# An antibody Fv against a helical face of VapD

A lone tyrosine is the only aromatic residue in this site on endoribonuclease VapD from Helicobacter pylori. Around it, a mostly helical surface mixes aliphatic side chains with lysines and amides.

Target sequence: MYAISFDLDTNILKQVYSVSSPNNAYGEVRQILGTLGFQGIQGSVYVNLSVENNLTQVYKAINKLSQIQWFKQAVKDIRAFKVEDWSDFTEIVKSQNLL

Starting Fv: VH: EVQLVESGGGLVQPGRSLRLSCAASGFTNRYYTIHWARQVPGKGLEWVSGIIIILNDAEYADSVKGRFAMSRDNAKNSLYLEMNSLRTEDTALYYCAKEEFPFLAPSSGNMDVWGQGTTVTVSS VL: DIQMTQSPSSLSASVGDRVTITCRASQSVHIFLSWYQQKPGKAPKLLINSASNLQSGVPPWFSGSGSGTDFTLTISSLQPEDFATYYCQQYLDDSDTFGQGTKVEIK

The predicted pose of the binder on its target:
């Protein structure tokens, strides 16, 4: 499995995307990444849960995002990494004491 | 400067196999995809397959999946489309085309260089 | 799969005319749409990518617009060399689907 992580500069988003709604940019990225099988797991971290090798989907994602002018201007960092396994402990941490 | 030349087309009976070649020259990097597209006379273009060169990973249209396979010979800068179990509906002019990643050039992300095509006729 | 529908299938026009060709996607393709020109006996030529980005060496009387599902190729003043068939192609997903084409003929 592969994941993509990125950071956007909110001040730049206000200039090149939307003054009033800069965070809508994240929704647009989510939709594009979704067409390639990437699902958001936390913040701006997206994972492709396909059991097949999806490094191809990473390159397609980078290729598409690189065509969006406001994304190119606002991105601070974008990285990909291989994920062997991950877990969500949010409900455990928020629940009553479990030992 | 990038040039693509197709070859290997011909007349072939249904159920038989044919291998198309795409000879490539003038590349300065490995960040590109080579596609095959086809065009039936009097009809439009249809995407057939593509291979991301640096990953050596190929994808296929549903109409050809399981019958067609891409391969390459890096020593000759050649890519191949191996077409098996050919059907009459595979009759077309076959093009190879290049897509470059846009972070190398603003015009990338689509098929910017095409060959001249090679004709495949599948007929009894 | 994403289907691409072009309108019209063909048109007749005179040199100097403004020509408009539309392409509609069955679902949003954002800006990931290209326009190609194909002359008889020739390979397709890329005119526009990313819906509106004019390729180097393409005449300035070509333009593209749109996003989402509705896209337009405009030839602001048709030249003799512009009589050809035009195709749109979406490249958002893996299917890389083409429109059926629009033939532009001399009136």
């Amino acid at each position: 499995m592969y994941a993509i992580s990125f950071d956007l500069d909110t001040n730049i988003l206000k200039q090149v995307y939307s003054v009033s709604s800069p965070n809508n940019a994240y929704g647009e990225v989510r939709q594009i990444l979704g067409t390639l099988g990437f699902q958001g797991i936390q913040g701006s971290v997206y994972v492709n849960l396909s059991v097949e090798n999806n490094l191809t989907q990473v390159y397609k994602a980078i290729n598409k995002l690189s065509q969006i002018q406001w994304f190119k201007q606002a991105v601070k960092d974008i990285r990909a990494f291989k994920v062997e396994d991950w877990s969500d402990f949010t409900e455990i941490v928020k629940s009553q004491n479990l030992l | 400067e990038v040039q693509l030349v197709e070859s290997g087309g011909g007349l072939v009976q249904p159920g038989r196999s044919l291998r198309l070649s795409c000879a490539a020259s003038g590349f300065t990097n490995r960040y590109y995809t080579i596609h095959w597209a086809r065009q039936v006379p009097g009809k439009g273009l249809e995407w057939v397959s593509g291979i991301i060169i640096i990953l050596n990973d190929a994808e296929y249209a549903d109409s050809v999946k399981g019958r067609f396979a891409m391969s390459r010979d890096n020593a000759k800068n050649s890519l191949y489309l191996e077409m098996n179990s050919l059907r009459t509906e595979d009759t077309a002019l076959y093009y190879c085309a290049k897509e470059e990643f846009p972070f190398l050039a603003p015009s990338s992300g689509n098929m910017d260089v095409w060959g001249q095509g090679t004709t495949v006729t599948v007929s009894s | 799969d994403i289907q691409m529908t072009q309108s019209p299938s063909s048109l007749s026009a005179s040199v100097g005319d403004r020509v408009t060709i539309t392409c509609r996607a069955s679902q949003s393709v954002h800006i990931f749409l290209s326009w190609y020109q194909q002359k008889p006996g020739k390979a397709p030529k890329l005119l526009i990518n990313s819906a509106s980005n004019l390729q180097s060496g393409v005449p300035p009387w070509f333009s593209g617009s749109g996003s989402g599902t509705d896209f337009t190729l405009t030839i602001s003043s048709l030249q003799p060399e512009d009589f050809a068939t035009y195709y749109c192609q979406q490249y958002l997903d893996d299917s890389d689907t083409f429109g059926q084409g629009t033939k532009v003929e001399i009136k």

All structures here are models, and every binding outcome is a prediction drawn from them rather than a measurement. Numbering is sequential along each chain. Binder residues are marked VH or VL, and the others belong to the target.

At the start, VH CDR-H2 covered target L55, T56 and Y59, while CDR-H3 lay along Y59, N63 and Q67. The VL loops reached I32, T35, K64, Q67 and I68. VH E59 and VL D94 both formed salt bridges with target K60.

## CDR-L1 and the VH loops

The VL F32Y variant was built from the starting design and was predicted to bind neither more strongly nor more weakly. The ring stayed against target I32, K64 and Q67, losing I68 but gaining a hydrogen bond to the K64 backbone. The two changes may have cancelled, and the start remained the running best.

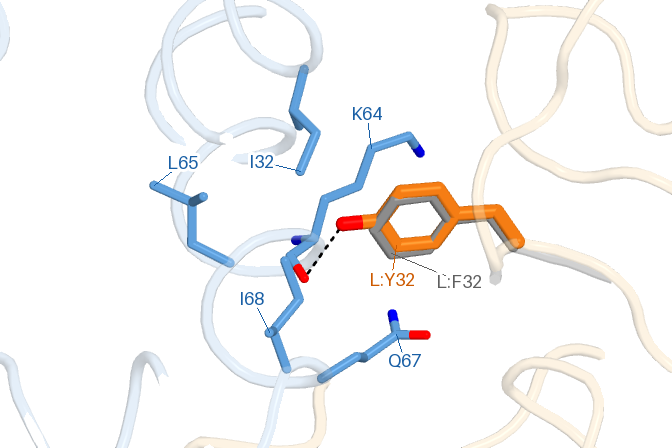
VL F32Y near target I32, K64, Q67 and I68, with the old side chain gray, the new one orange and the target blue. Here and below, any dashes link polar atoms that lie close in one sampled model; the text goes by what most predictions agree on, which may be fewer bonds.

For VH L55V/D57T, the predicted call was little change in binding. Valine kept leucine's contacts with target L55, T56 and Y59, and threonine preserved the hydrogen bond to T56. A shorter aliphatic group and a neutral polar partner apparently sufficed.

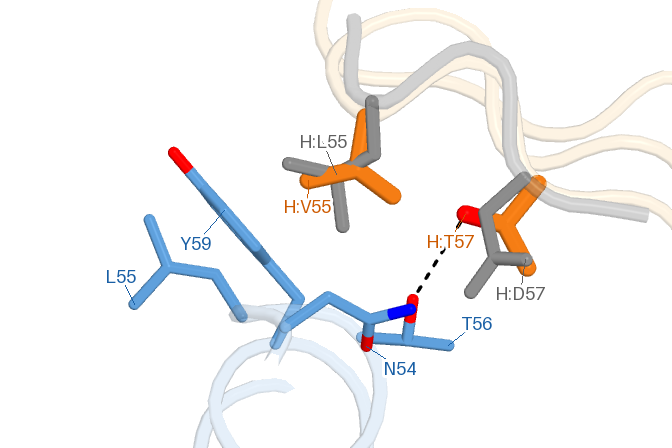
VH L55V/D57T beside target N54, L55, T56 and Y59.

The binder bearing VH G109S performed like the running best in the prediction. Neither residue at this CDR-H3 position made lasting contact with the target. VH F101 lost its contact with target N63, at no evident cost.

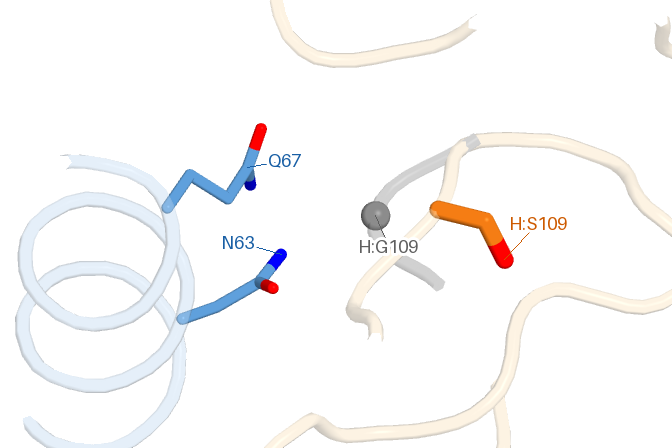
VH G109S with target N63 and Q67.

VH D57G/F103R was predicted to weaken binding. Aspartate had hydrogen-bonded to target T56, and phenylalanine had grazed I62 and S66. Glycine removed a polar side chain and arginine replaced a nonpolar one with a charge, but the complex was too uncertain to show which mattered.

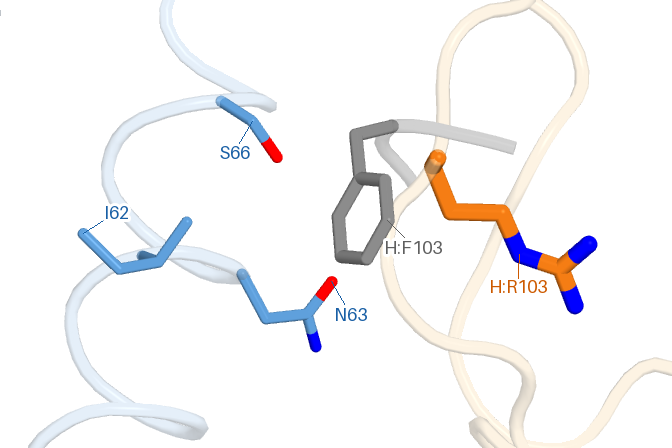
VH F103R with target I62, N63 and S66.

The design with VH D57Y and VL F32H was predicted to be a far weaker binder, and it could not be placed reliably. Tyrosine might have crowded target T56, while the smaller, more polar histidine might have covered I32 and I68 poorly.

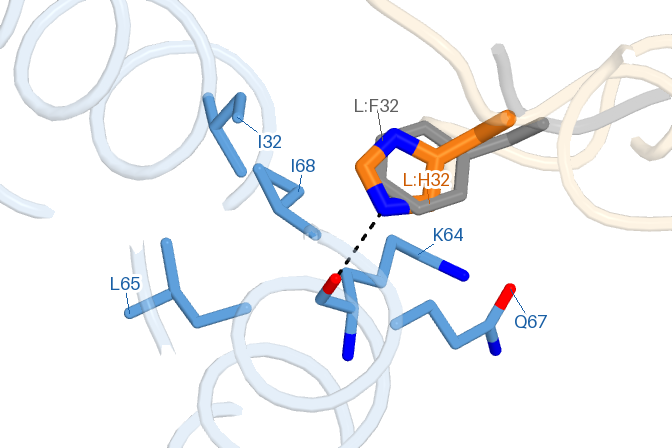
VL F32H with target I32, K64, Q67 and I68.

## CDR-L3 and the central helix

For VL S95P, the predicted call was enhanced binding, and this design became the running best. Neither serine nor proline held a target contact, so contacts did not explain the gain. Proline restricts the backbone and may have steadied CDR-L3 next to VL D94.

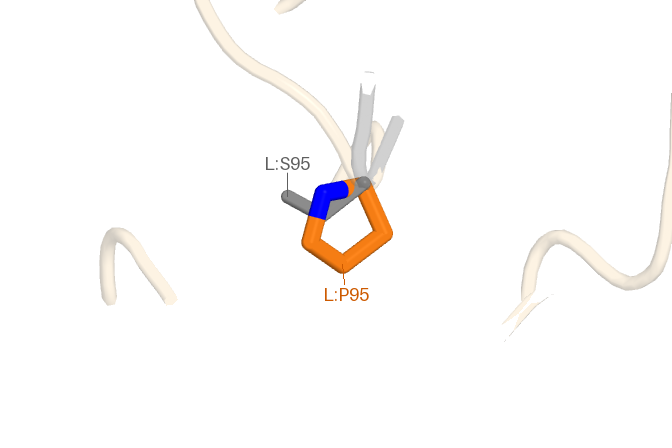
VL S95P, with no target residue close enough to be drawn.

The binder bearing VH D57H and VL S50E was predicted to underperform the running best. Histidine rested against target T56 without the aspartate's hydrogen bond, and glutamate only brushed Q67, which serine had hydrogen-bonded. VL D93 reached target L36, but contacts from VH L55, VL I31 and VL Y91 fell away. Losing both hydrogen bonds plausibly loosened the fit.

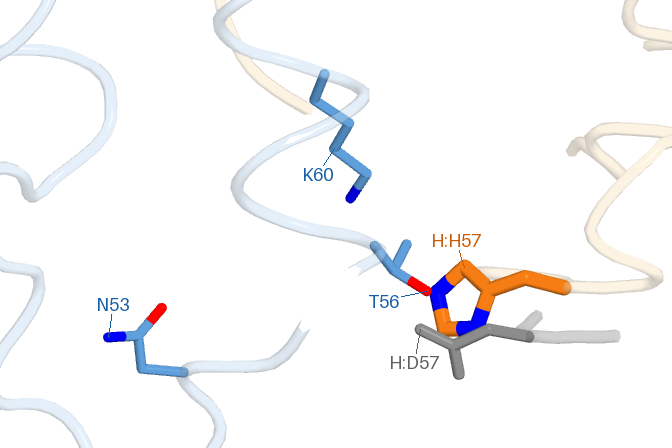
VH D57H with target N53, T56 and K60.

VH F101L left predicted binding as it was and was not kept. Leucine still lay against target Y59 and N63, and the I62 contact it gave up passed to VH F103. An aromatic ring seemed unnecessary at VH 101.

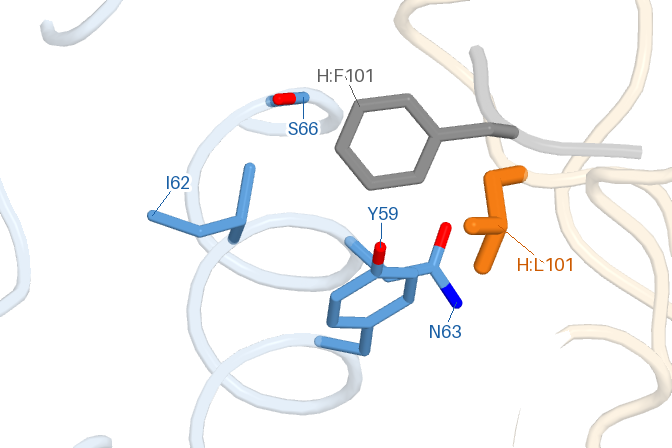
VH F101L with target Y59, I62, N63 and S66.

The VL D94E variant was modelled as neither stronger nor weaker than the running best. The longer acid kept the salt bridge to target K60, suggesting that the flexible lysine could accommodate either length. Added contacts from VH I52 to K60 and VH D57 to T56 brought no evident benefit.

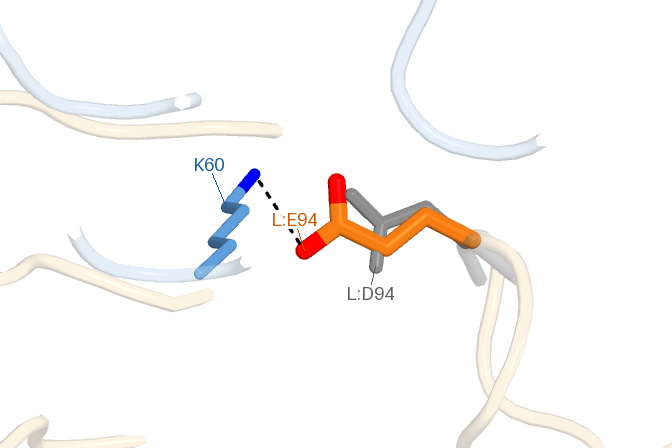
VL D94E beside target K60.

The predicted call for VH P102A/S108G was enhanced binding, making it the new running best. Alanine kept proline's contacts with target S66 and Q67 and made a backbone hydrogen bond to N63, plausibly because it has the amide hydrogen that proline lacks. Glycine grazed Q67, which serine had not held, and VH Y31 met target Y59. Neither substitution was tested alone.

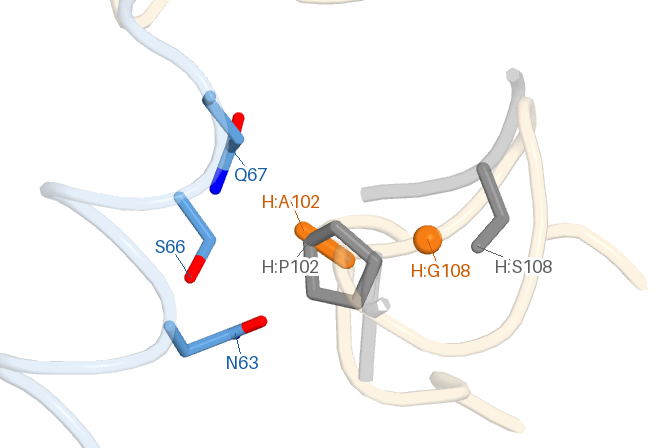
VH P102A/S108G with target N63, S66 and Q67.

The binder bearing VH F101L and VL D93I was predicted to outperform the running best and replaced it. Isoleucine settled against target T35, which aspartate had only skimmed. Leucine kept N63, although both it and VH Y31 lost Y59. Since F101L alone had been neutral in an earlier background, nonpolar contact with the threonine was the likelier source of the gain.

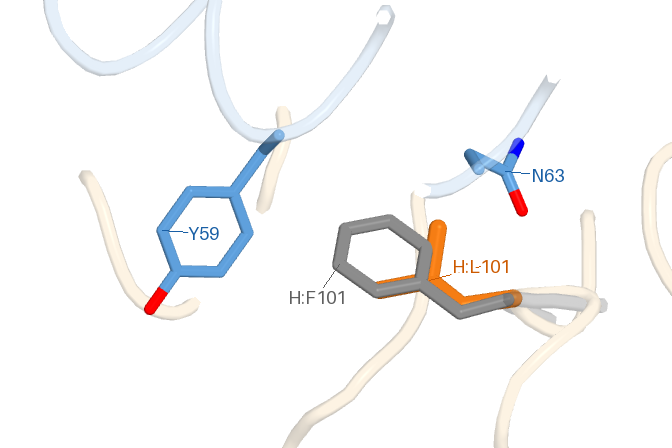
VH F101L with target Y59 and N63.

Together, VH P106K and VL Y91D left predicted binding about the same. VH 106 stayed clear of the target. VL 91 traded a hydrogen bond and packing with target Q67 for a salt bridge and backbone hydrogen bond with K64. The new charge pair may have offset that loss, along with those of VH F103 to I62 and VL L92 to K64.

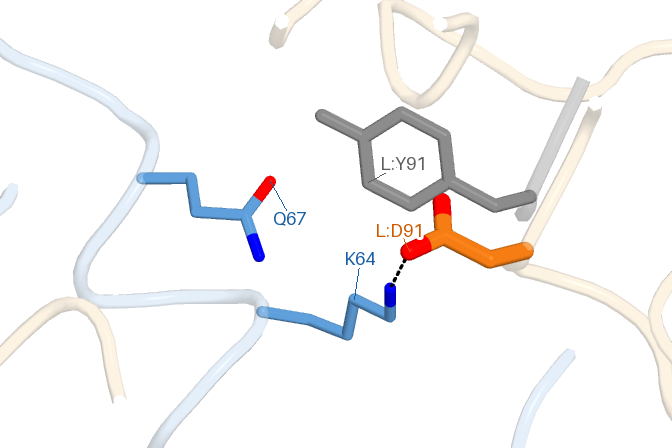
VL Y91D with target K64 and Q67.

## CDR-L2, CDR-H2 and CDR-H3

The VL S52T variant was built from the running best and was expected to bind about equally well. Neither residue engaged the target from this CDR-L2 position, so the extra methyl group presumably had nothing to meet.

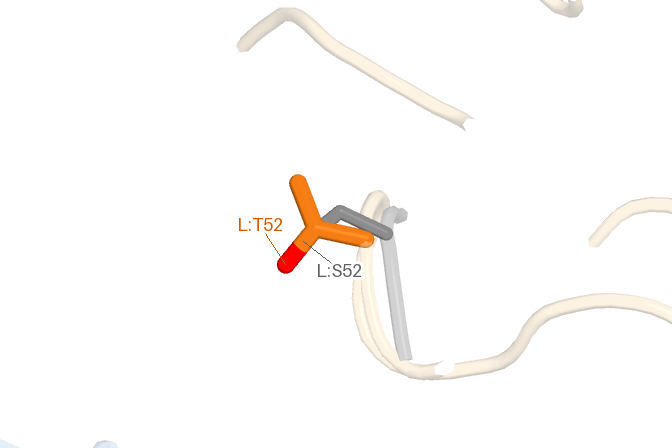
VL S52T, with no target residue close enough to be drawn.

For VH L55P/E99D, the predicted call was greatly reduced binding. Leucine had spanned target L55, T56 and Y59, whereas proline merely grazed T56, and VH I54 also lost Y59. The shorter acid at VH 99 lost the hydrogen bond to N63. Valine had been tolerated at VH 55, so proline may have distorted the loop, though either substitution could have driven the drop.

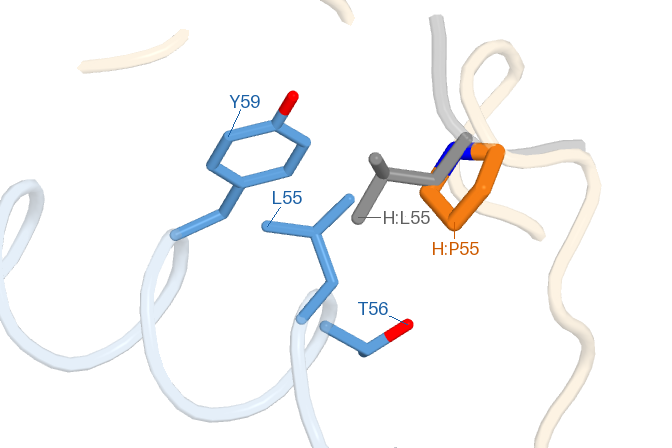
VH L55P with target L55, T56 and Y59.

The binder bearing VH L104V outperformed the running best in the prediction and was carried forward. Neither side chain made sustained target contact, but VH Y31 regained target Y59. The β-branched valine may have acted indirectly through the shape of CDR-H3.

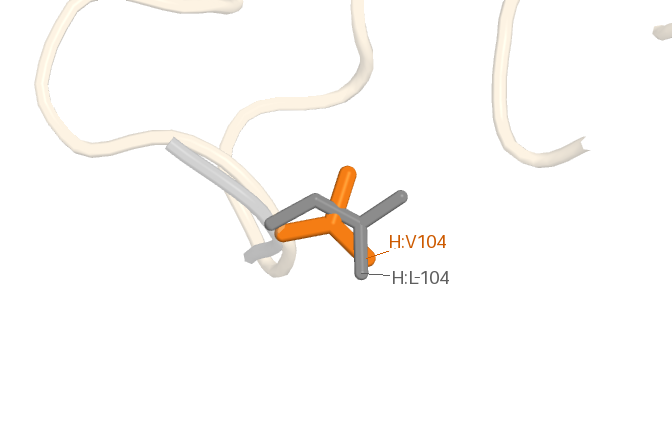
VH L104V, with no target residue close enough to be drawn.

## Around target I32 and K64

VH I52T with VL F32G was predicted to weaken binding sharply, and no dependable complex emerged. Isoleucine had rested on target T56 and Y59, and phenylalanine on I32, K64, Q67 and I68. The pair removed nonpolar surface from both sides of the interface, a likely cause of the drop.

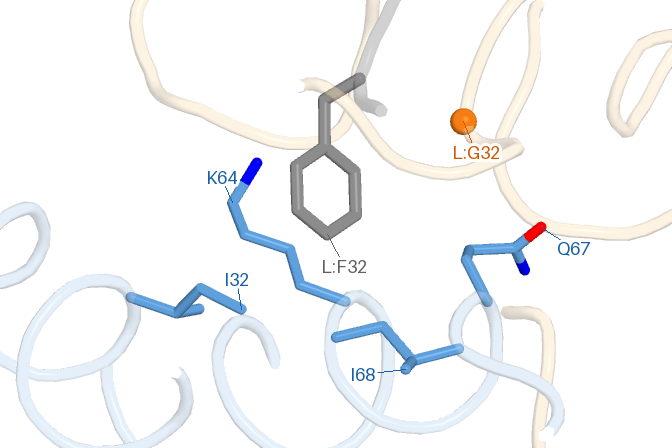
VL F32G with target I32, K64, Q67 and I68.

The VL F32V/L92W variant was predicted to be much weaker than the running best. Of the ring's contacts, valine retained only a faint one with target Q67. Tryptophan left T35 for I32 and made a backbone hydrogen bond to K64. VL H30 lost I32, VL I31 lost I68 and VH Y31 lost Y59. A large ring on the neighboring loop apparently could not replace the phenylalanine.

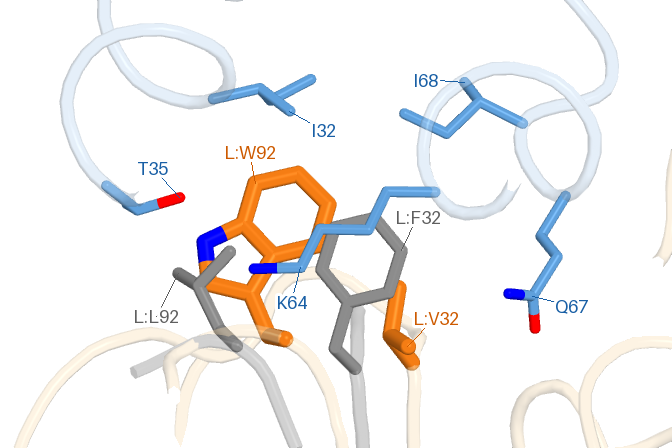
VL F32V/L92W with target I32, T35, K64, Q67 and I68.

For VH E99H with VL L92T, the predicted call was reduced binding. Histidine only brushed target N63, where glutamate had made a hydrogen bond. Threonine kept T35 but exchanged leucine's packing against K64 for a backbone hydrogen bond, and VL H30 and I31 both lost I68. Either change could have been responsible.

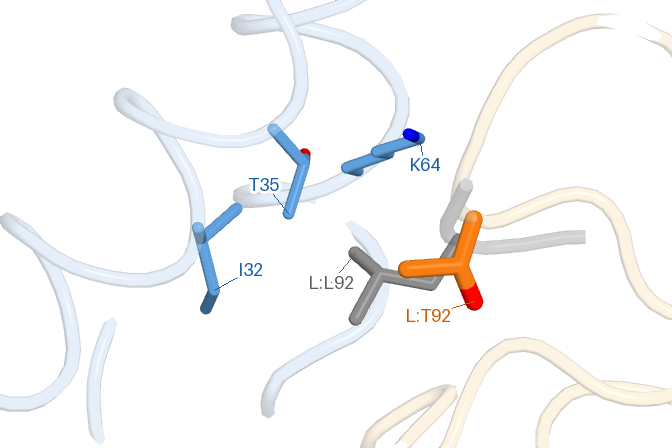
VL L92T with target I32, T35 and K64.

## The assembled interface

The best design overall carried VH F101L/P102A/L104V/S108G and VL D93I/S95P. It was predicted to bind far better than the start, with a confidently modelled interface.

Final Fv: VH: EVQLVESGGGLVQPGRSLRLSCAASGFTNRYYTIHWARQVPGKGLEWVSGIIIILNDAEYADSVKGRFAMSRDNAKNSLYLEMNSLRTEDTALYYCAKEELAFVAPSGGNMDVWGQGTTVTVSS VL: DIQMTQSPSSLSASVGDRVTITCRASQSVHIFLSWYQQKPGKAPKLLINSASNLQSGVPPWFSGSGSGTDFTLTISSLQPEDFATYYCQQYLIDPDTFGQGTKVEIK

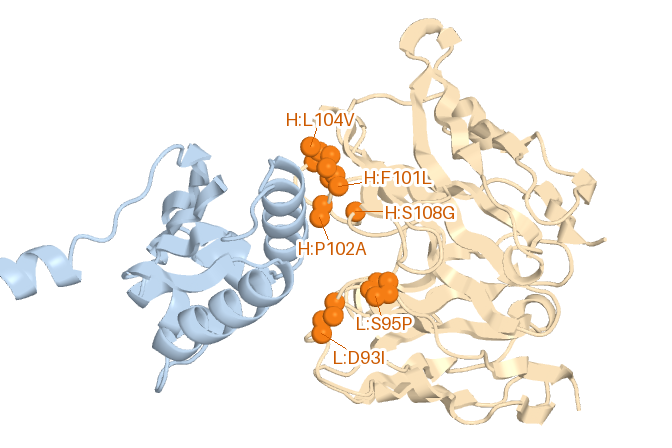
The final complex, with the target pale blue, the binder pale orange and the side chains that differ from the start as orange spheres.

## What this target wants

The predictions favor nonpolar cover at both ends of the site. Around target L55, T56 and Y59, aliphatic residues at VH 52, 54 and 55 provided it, with VH Y31 and F103 also meeting Y59. At the other end, phenylalanine or tyrosine suited VL 32, against target I32, K64 and Q67, and nonpolar residues at VL 92 and 93 covered T35.

For the polar contacts, they favor aspartate or threonine at VH 57 for target T56, and acids at VH 59 and VL 94 for K60. Target N63 was served by VH E99 and the backbone of VH A102, and Q67 by VL S50 and Y91, although aspartate was tolerated at VL 91. VL P95 and VH V104 improved predicted binding without lasting target contact, perhaps by shaping their loops.

The predictions argue against smaller residues at VL 32, glycine or rings at VH 57, proline at VH 55, and giving up the hydrogen bonds from VH E99 or VL S50. Each of these warnings came from paired substitutions, so the individual costs remain uncertain.